# Nanobody variants against a DUF2188 domain-containing protein

The target was a DUF2188 domain-containing protein from Hyphomicrobiales.

Target sequence: MTDEPELEFSPLGGRVTRDGTSVQVYIYRVAGSDDGWTLEVADPTGMSTEWNEAFTTDRDAYEAFEAALEAEGMMQFFPEPDSTIH

Starting nanobody, numbered sequentially along the chain: DVQLVESGGGLVQPGGSLRLSCAASGFTDGIKWMGWFRQAPGKEREFIGGIRKILSEEYYAVSVKGRFTISRDNSKNTLYLQMNSLRPEDTAVYYCAAWVRVTPGEYGHKQYWGQGTLVTVSS

This is the structural model for those sequences.
């Protein structure tokens, strides 16, 4: 028995590759709830960029990822090990 | 106040084992990722391994895969690093790091670092 609630993952999430680099997009909420969707984008080390607010729909979450990607590129999701805040 | 405190470092012979601990305190939001880095004198800091809260996914640097095991006790907010088959090149200061949520209305991450614990592997 785990301490974590069951999660529902949106099929809009997944692996996204741009210019030879890849991230994993997670869009999820508590299974069976009407809660908003959480958006996380993880690099290959598992460190993630998180949005600190929930999205009304999973589409809204994916659009926020796309907007961030278009505005600042893929490298924003790959923080340097020495960085403390981005 | 937020703190990460490493412990368990010390002197060990090649081939030996050590278990490092990192106690997290003062975090009001859930910790999403915790991990270990190390830095030898005169070298750049190196990622060792990390664990995500979501799906409990574990990640390892190639240099330690198969020898080091990362684990997390969520009830105590404590991260562990079990180091086996230690080699002289594993000698370094080992640092614990954690990610938490950013300020509302923003995206990104905020990293916190411990003070480090020294591991010396020498005959």
């Amino acid at each position: 028995m785990t301490d974590e609630p069951e999660l529902e993952f949106s099929p809009l999430g997944g692996r996204v590759t741009r210019d030879g680099t890849s991230v994993q997009v997670y869009i999820y909420r508590v299974a069976g709830s009407d809660d908003g969707w959480t958006l996380e984008v993880a690099d290959p080390t598992g460190m993630s960029t998180e949005w600190n607010e929930a999205f009304t729909t999973d589409r809204d979450a994916y659009e926020a990822f796309e907007a961030a990607l278009e505005a600042e590129g893929m490298m924003q999701f790959f923080p340097e090990p020495d960085s403390t805040i981005h | 106040d937020v703190q990460l405190v490493e412990s368990g470092g010390g002197l060990v012979q090649p081939g030996g084992s050590l278990r490092l601990s990192c106690a997290a305190s003062g975090f009001t939001d859930g910790i999403k990722w915790m991990g270990w880095f190390r830095q030898a004198p005169g070298k750049e800091r190196e990622f060792i391994g990390g664990i995500r809260k979501i799906l409990s996914e574990e990640y390892y640097a190639v240099s330690v895969k198969g020898r080091f095991t990362i684990s997390r006790d969520n009830s105590k907010n404590t991260l562990y690093l079990q180091m086996n088959s230690l080699r002289p090149e594993d000698t370094a200061v080992y640092y614990c790091a954690a990610w938490v949520r950013v300020t509302p209305g923003e995206y990104g991450h905020k990293q916190y670092w411990g003070q480090g614990t020294l591991v010396t592997v020498s005959s």

All structures and binding effects here were computed rather than measured, and may be mistaken.

## CDR3 along the target strand

We begin with W99N/R101G, which, placed in the starting design, shifted predicted binding very favorably. The start had no reliable pose. Now binder N99 hydrogen-bonded to the backbone of target S48, while G101 grazed target E50 and N52. Less bulk may have let CDR3 approach the strand, but neither substitution was tested alone. This variant became our reference, the best design so far.

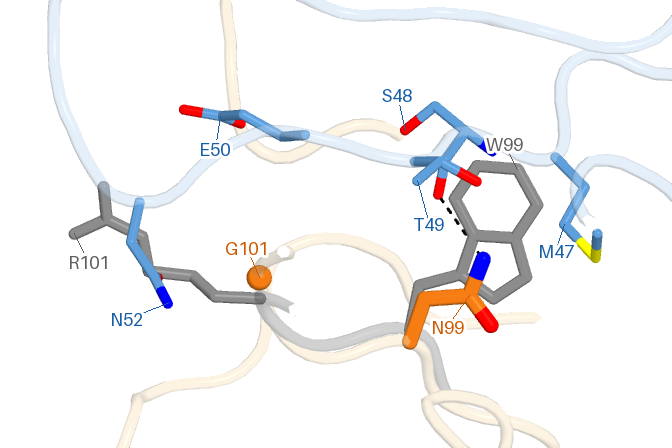
W99N/R101G near target S48, E50 and N52, with the old binder overlaid on the new pose: old side chains gray, new ones orange, target residues blue. In every panel, a dashed line is a polar contact in that particular model; some don't hold up in repeat predictions, and the text doesn't count them.

Carrying G101T/H109S, the binder formed a stronger predicted interaction than the reference. Both positions had made only glancing contact; now T101 rested against target E50 and S109 against target P79. Binder K32, F37 and R45 gained contacts too, suggesting a closer overall fit. Both substitutions were carried forward.

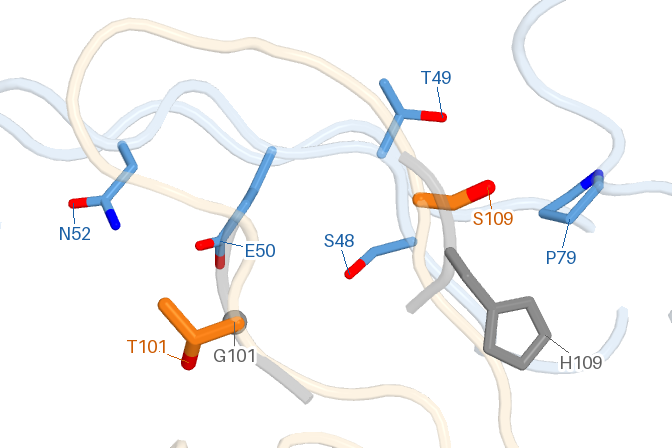
G101T/H109S near target E50 and P79, with the binders overlaid.

The G108D/S109M substitutions sharply reduced predicted affinity. Binder G108 had shared a backbone hydrogen bond with target E50, and S109 had touched target P79; now no dependable pose emerged. Perhaps this stretch lacked room for larger side chains, or the aspartate was repelled by target E50.

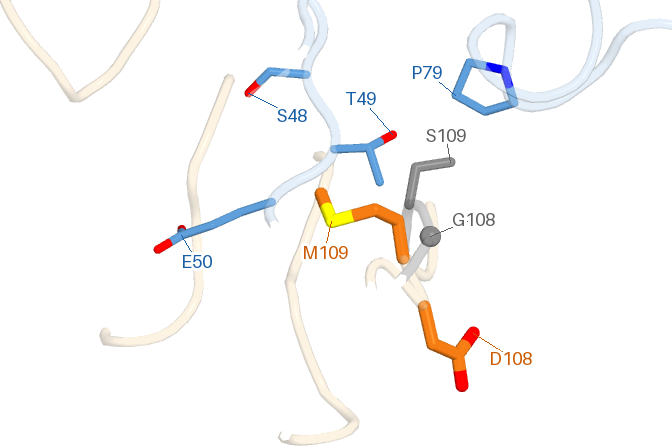
G108D/S109M beside target T49, E50 and P79.

## CDR2 and the middle of CDR3

In simulations of the complex, R52S/N99D was predicted to bind less favorably than the reference. Binder R52 had formed a salt bridge with target E40, leaned on target Y26 and G46, and hydrogen-bonded to the latter's backbone. Serine held none of these contacts, whereas D99 kept those of N99. Losing arginine was a plausible cause, but so was adding negative charge near an acidic surface.

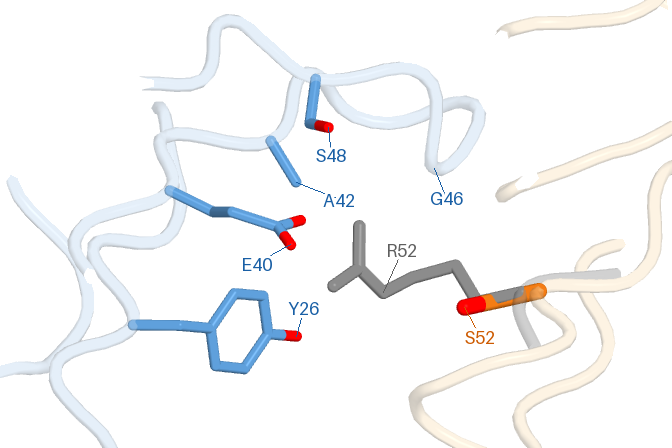
R52S near target Y26, E40 and G46.

Against the target, G105S/S109H was predicted to perform far worse than the reference. Binder S105 still bonded to target N52, though no longer backbone to backbone, and H109 added a hydrogen bond to target T49. Meanwhile, binder K32 lost a bond to target S48, and binder V102 let go of target E50. The loop may have needed glycine's flexibility, although this pair could not establish that.

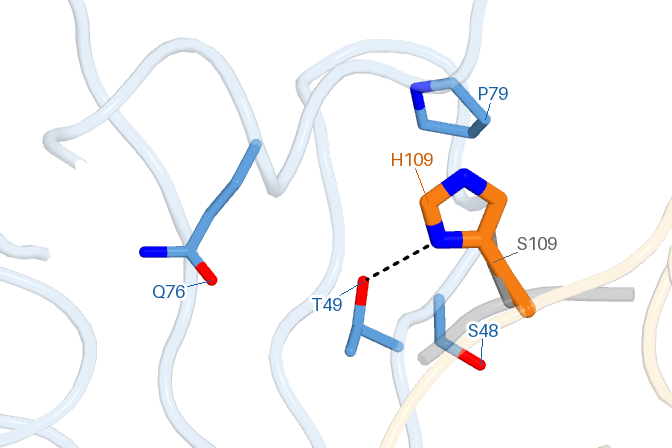
S109H near target T49, Q76 and P79.

In the T101Y/Y107L variant, modelled recognition of the target was much poorer. Binder Y107 had nestled against target T49, W51 and A68 and hydrogen-bonded to target Q76. Leucine, with neither ring nor hydroxyl, found no lasting contact. Position 101 also lost its contact with target E50, so either substitution could have contributed.

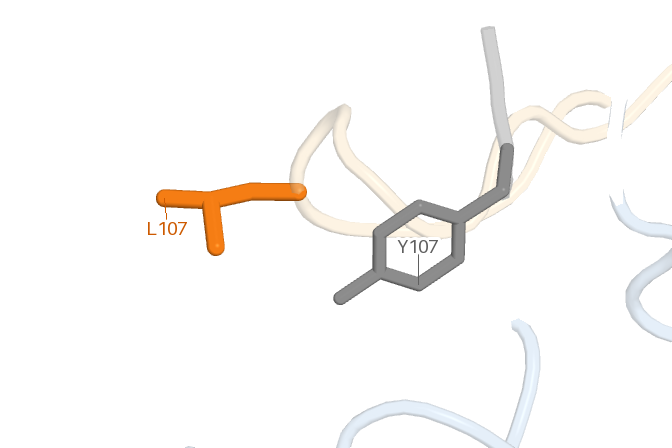
Y107L with the binders overlaid and no target residue near enough to draw.

T101R, placed in the reference, shifted predicted binding favorably. Threonine had simply rested against target E50. Arginine, the starting residue here, kept that contact and added a salt bridge to it, plus a hydrogen bond to target N52. Its reach and charge probably suited this acidic spot, and the variant became the reference.

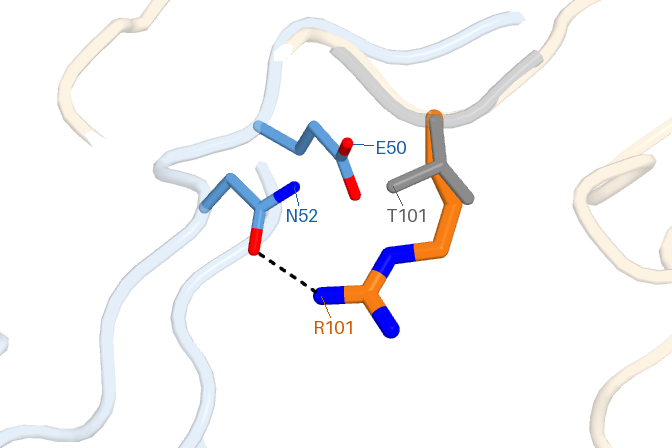
T101R beside target E50 and N52.

## CDR1, CDR2 and the end of CDR3

Carrying W33S/Y59N, the binder formed a far weaker predicted interaction than the reference. The two aromatic side chains had covered target T45, G46 and M47. The smaller replacements found hydrogen bonds, but the pose shifted and binder K32 lost contacts with target S48 and E50. New polar contacts apparently could not replace broad aromatic packing.

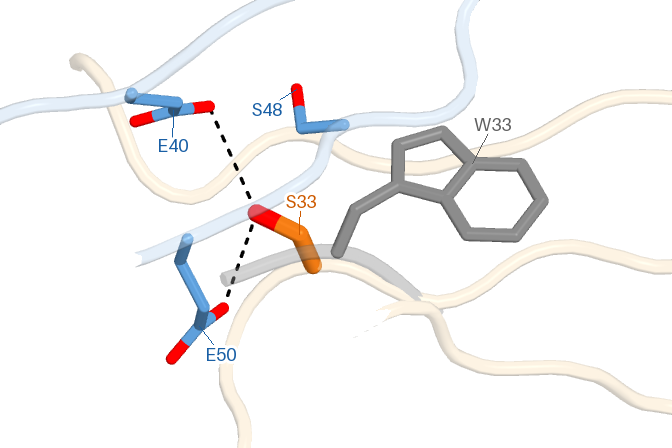
W33S near target E40, S48 and E50, with the binders overlaid.

The W33S/Q111I substitutions greatly reduced predicted affinity. Binder W33 had lain against target G46 and M47, while binder Q111 had touched target M47 and hydrogen-bonded to target E80, D82 and S83. With both replaced, the binder could not be placed reliably.

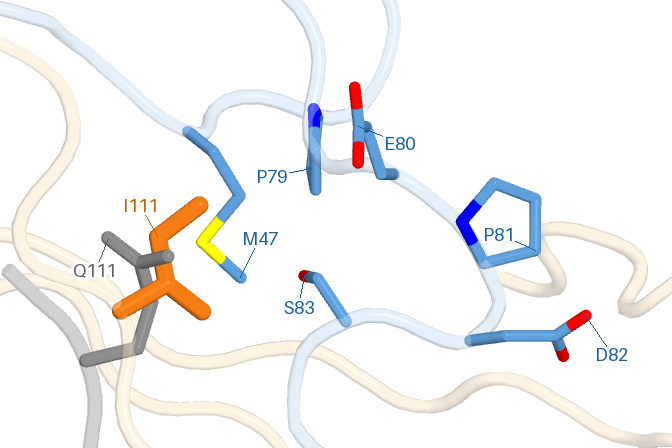
Q111I near target M47, E80, D82 and S83.

What about Q111I alone? In simulations, it was predicted to bind about as favorably as the reference, and it was not retained. Isoleucine traded glutamine's hydrogen bonds for nonpolar contact with target P79, still touching target M47. That tolerance pointed to W33S as the damaging substitution in the previous pair.

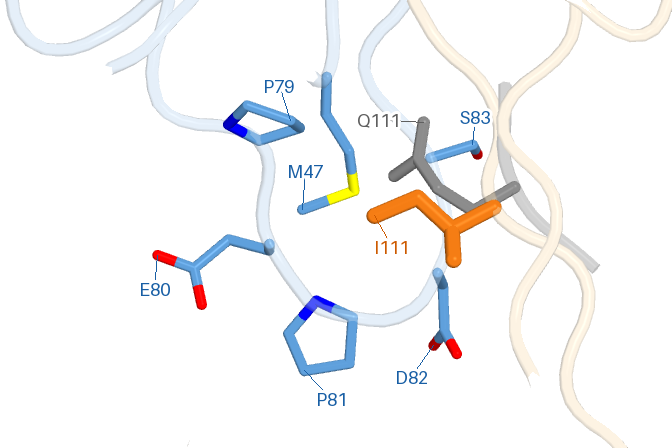
Q111I beside target M47 and P79.

## CDR3 around target N52

Against the target, P104D was predicted to perform on par with the reference. Proline had rested on target N52; aspartate bonded to it through its own backbone. Neighboring binder residues gained bonds to target N52 but lost contacts with target E50, plausibly an even exchange.

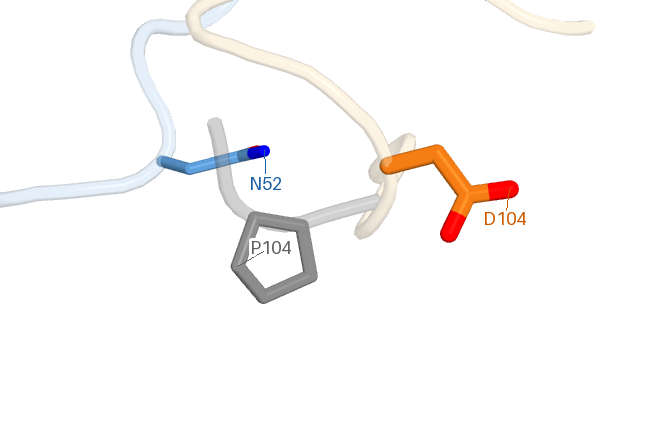
P104D beside target N52, with the binders overlaid.

In the P104I variant, modelled recognition was intact. Isoleucine likewise replaced proline's packing with a backbone bond to target N52. Since an acidic and a hydrophobic residue fared alike, the side chain here probably mattered little. Neither variant replaced the reference.

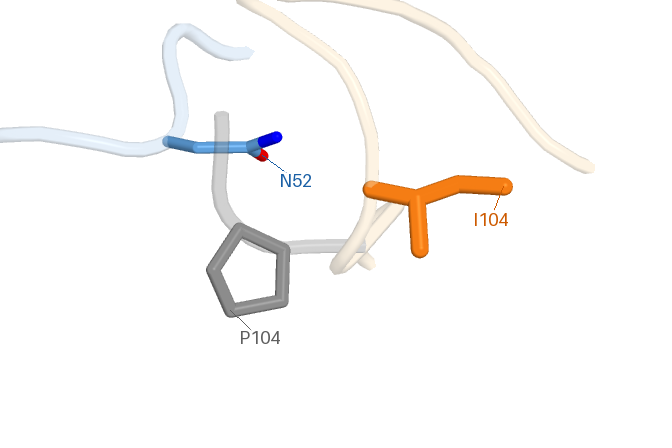
P104I beside target N52, with the binders overlaid.

V102N/P104D/S109H, placed in the reference, shifted predicted binding favorably. Binder N102 kept valine's backbone bond to target N52 but not its contacts with target E50 and I85. Binder D104 only brushed target N52, and H109 added a hydrogen bond to target T49. Farther away, framework F37 and E44 gained contacts with target E80, S83 and T84, while binder K32 lost its bonds to target S48.

The gain may have reflected this redistribution, and no single substitution could claim it. Notice, though, that histidine at 109, earlier part of an unfavorable pair, was acceptable here. All three were carried forward.

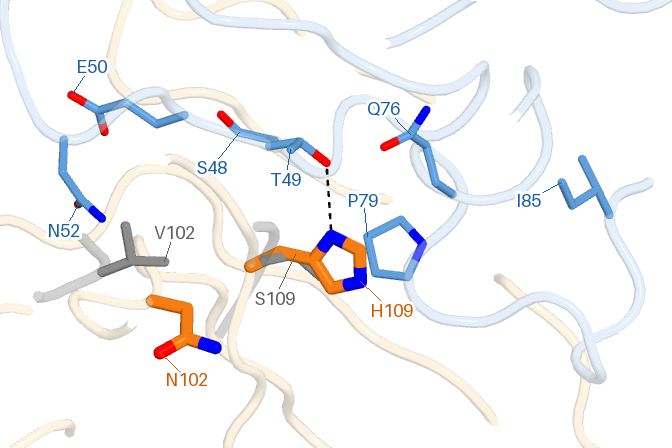
V102N/S109H near target T49, E50, N52 and P79.

Carrying R101P/E106G, the binder formed a much weaker predicted interaction than this new reference. Proline scarcely reached target E50, where arginine had packed, while G106 preserved the backbone bond with target N52. Framework contacts with target E80, S83 and T84 were also lost. Proline restricts a backbone and glycine loosens it, so together they may have reshaped the loop.

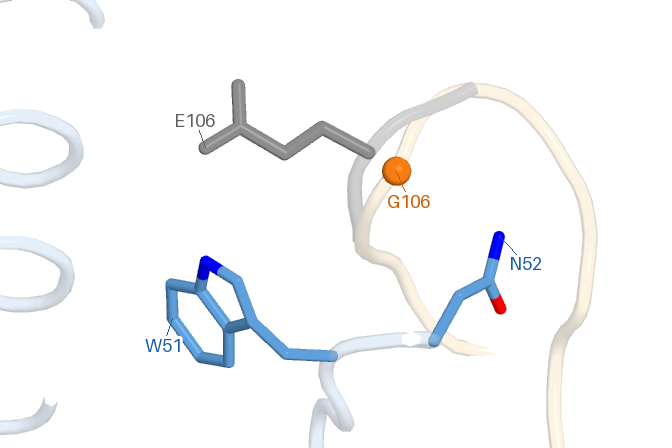
E106G near target W51 and N52.

## Aromatic positions in CDR3 and CDR1

The Y107K substitution strongly reduced predicted affinity. Lysine kept contact with target W51 and the hydrogen bond to target Q76, and even added a salt bridge with target E72. But tyrosine's packing against target A68 and Q76 disappeared, along with some framework contacts. This site seemed to favor a broad ring over a complementary charge.

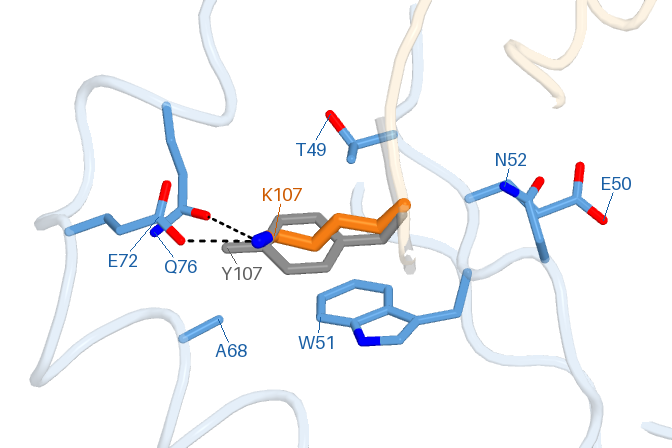
Y107K among target W51, A68, E72 and Q76.

In the W33A/T103R/H109S variant, modelled recognition was far poorer. Binder R103 gained a backbone bond to target N52, and S109 bonded to target S48 instead of T49. Alanine, however, merely skimmed target G46, losing tryptophan's packing and its bond to the target T45 backbone. The result echoed the other variants lacking W33, though three substitutions left the cause uncertain.

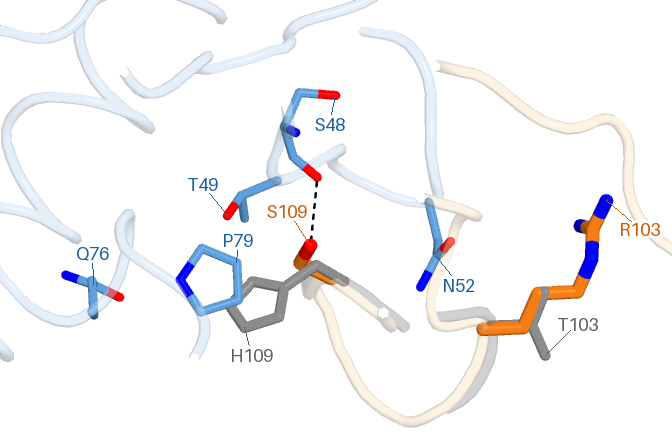
T103R/H109S near target S48, T49, N52 and P79.

## The whole interface

The best design overall was the reference reached with V102N/P104D/S109H. It differed from the start by W99N/V102N/P104D, had a confidently modelled interface, and was predicted to bind far better.

Its sequence: DVQLVESGGGLVQPGGSLRLSCAASGFTDGIKWMGWFRQAPGKEREFIGGIRKILSEEYYAVSVKGRFTISRDNSKNTLYLQMNSLRPEDTAVYYCAANVRNTDGEYGHKQYWGQGTLVTVSS

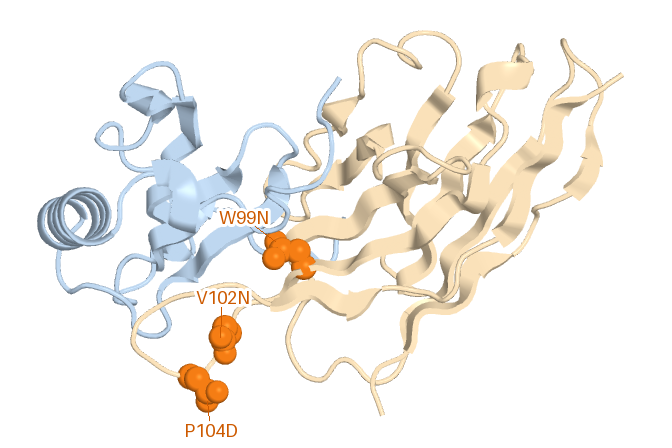
The final complex, with the target pale blue, the binder pale orange, and side chains differing from the start as orange spheres.

So what did this target want? The predictions favored aromatic side chains at binder positions 33 and 107: tryptophan over target G46 and M47, and tyrosine against target W51, A68 and Q76. They also preferred arginine to threonine at 101, beside target E50.

On the less direct evidence of combined substitutions, they favored binder R52 facing target E40, Y59 over the target T45 loop, and a compact, neutral N99 beside target S48. Glycines at binder 105 and 108 accompanied backbone bonding to target N52 and E50, while the framework engaged the target's terminal loop. Binder positions 104 and 111 tolerated the replacements tried singly.

The predictions argued against shrinking the aromatics, even for new hydrogen bonds or a salt bridge, and more tentatively against aspartate at binder 99 or 108 and proline at 101.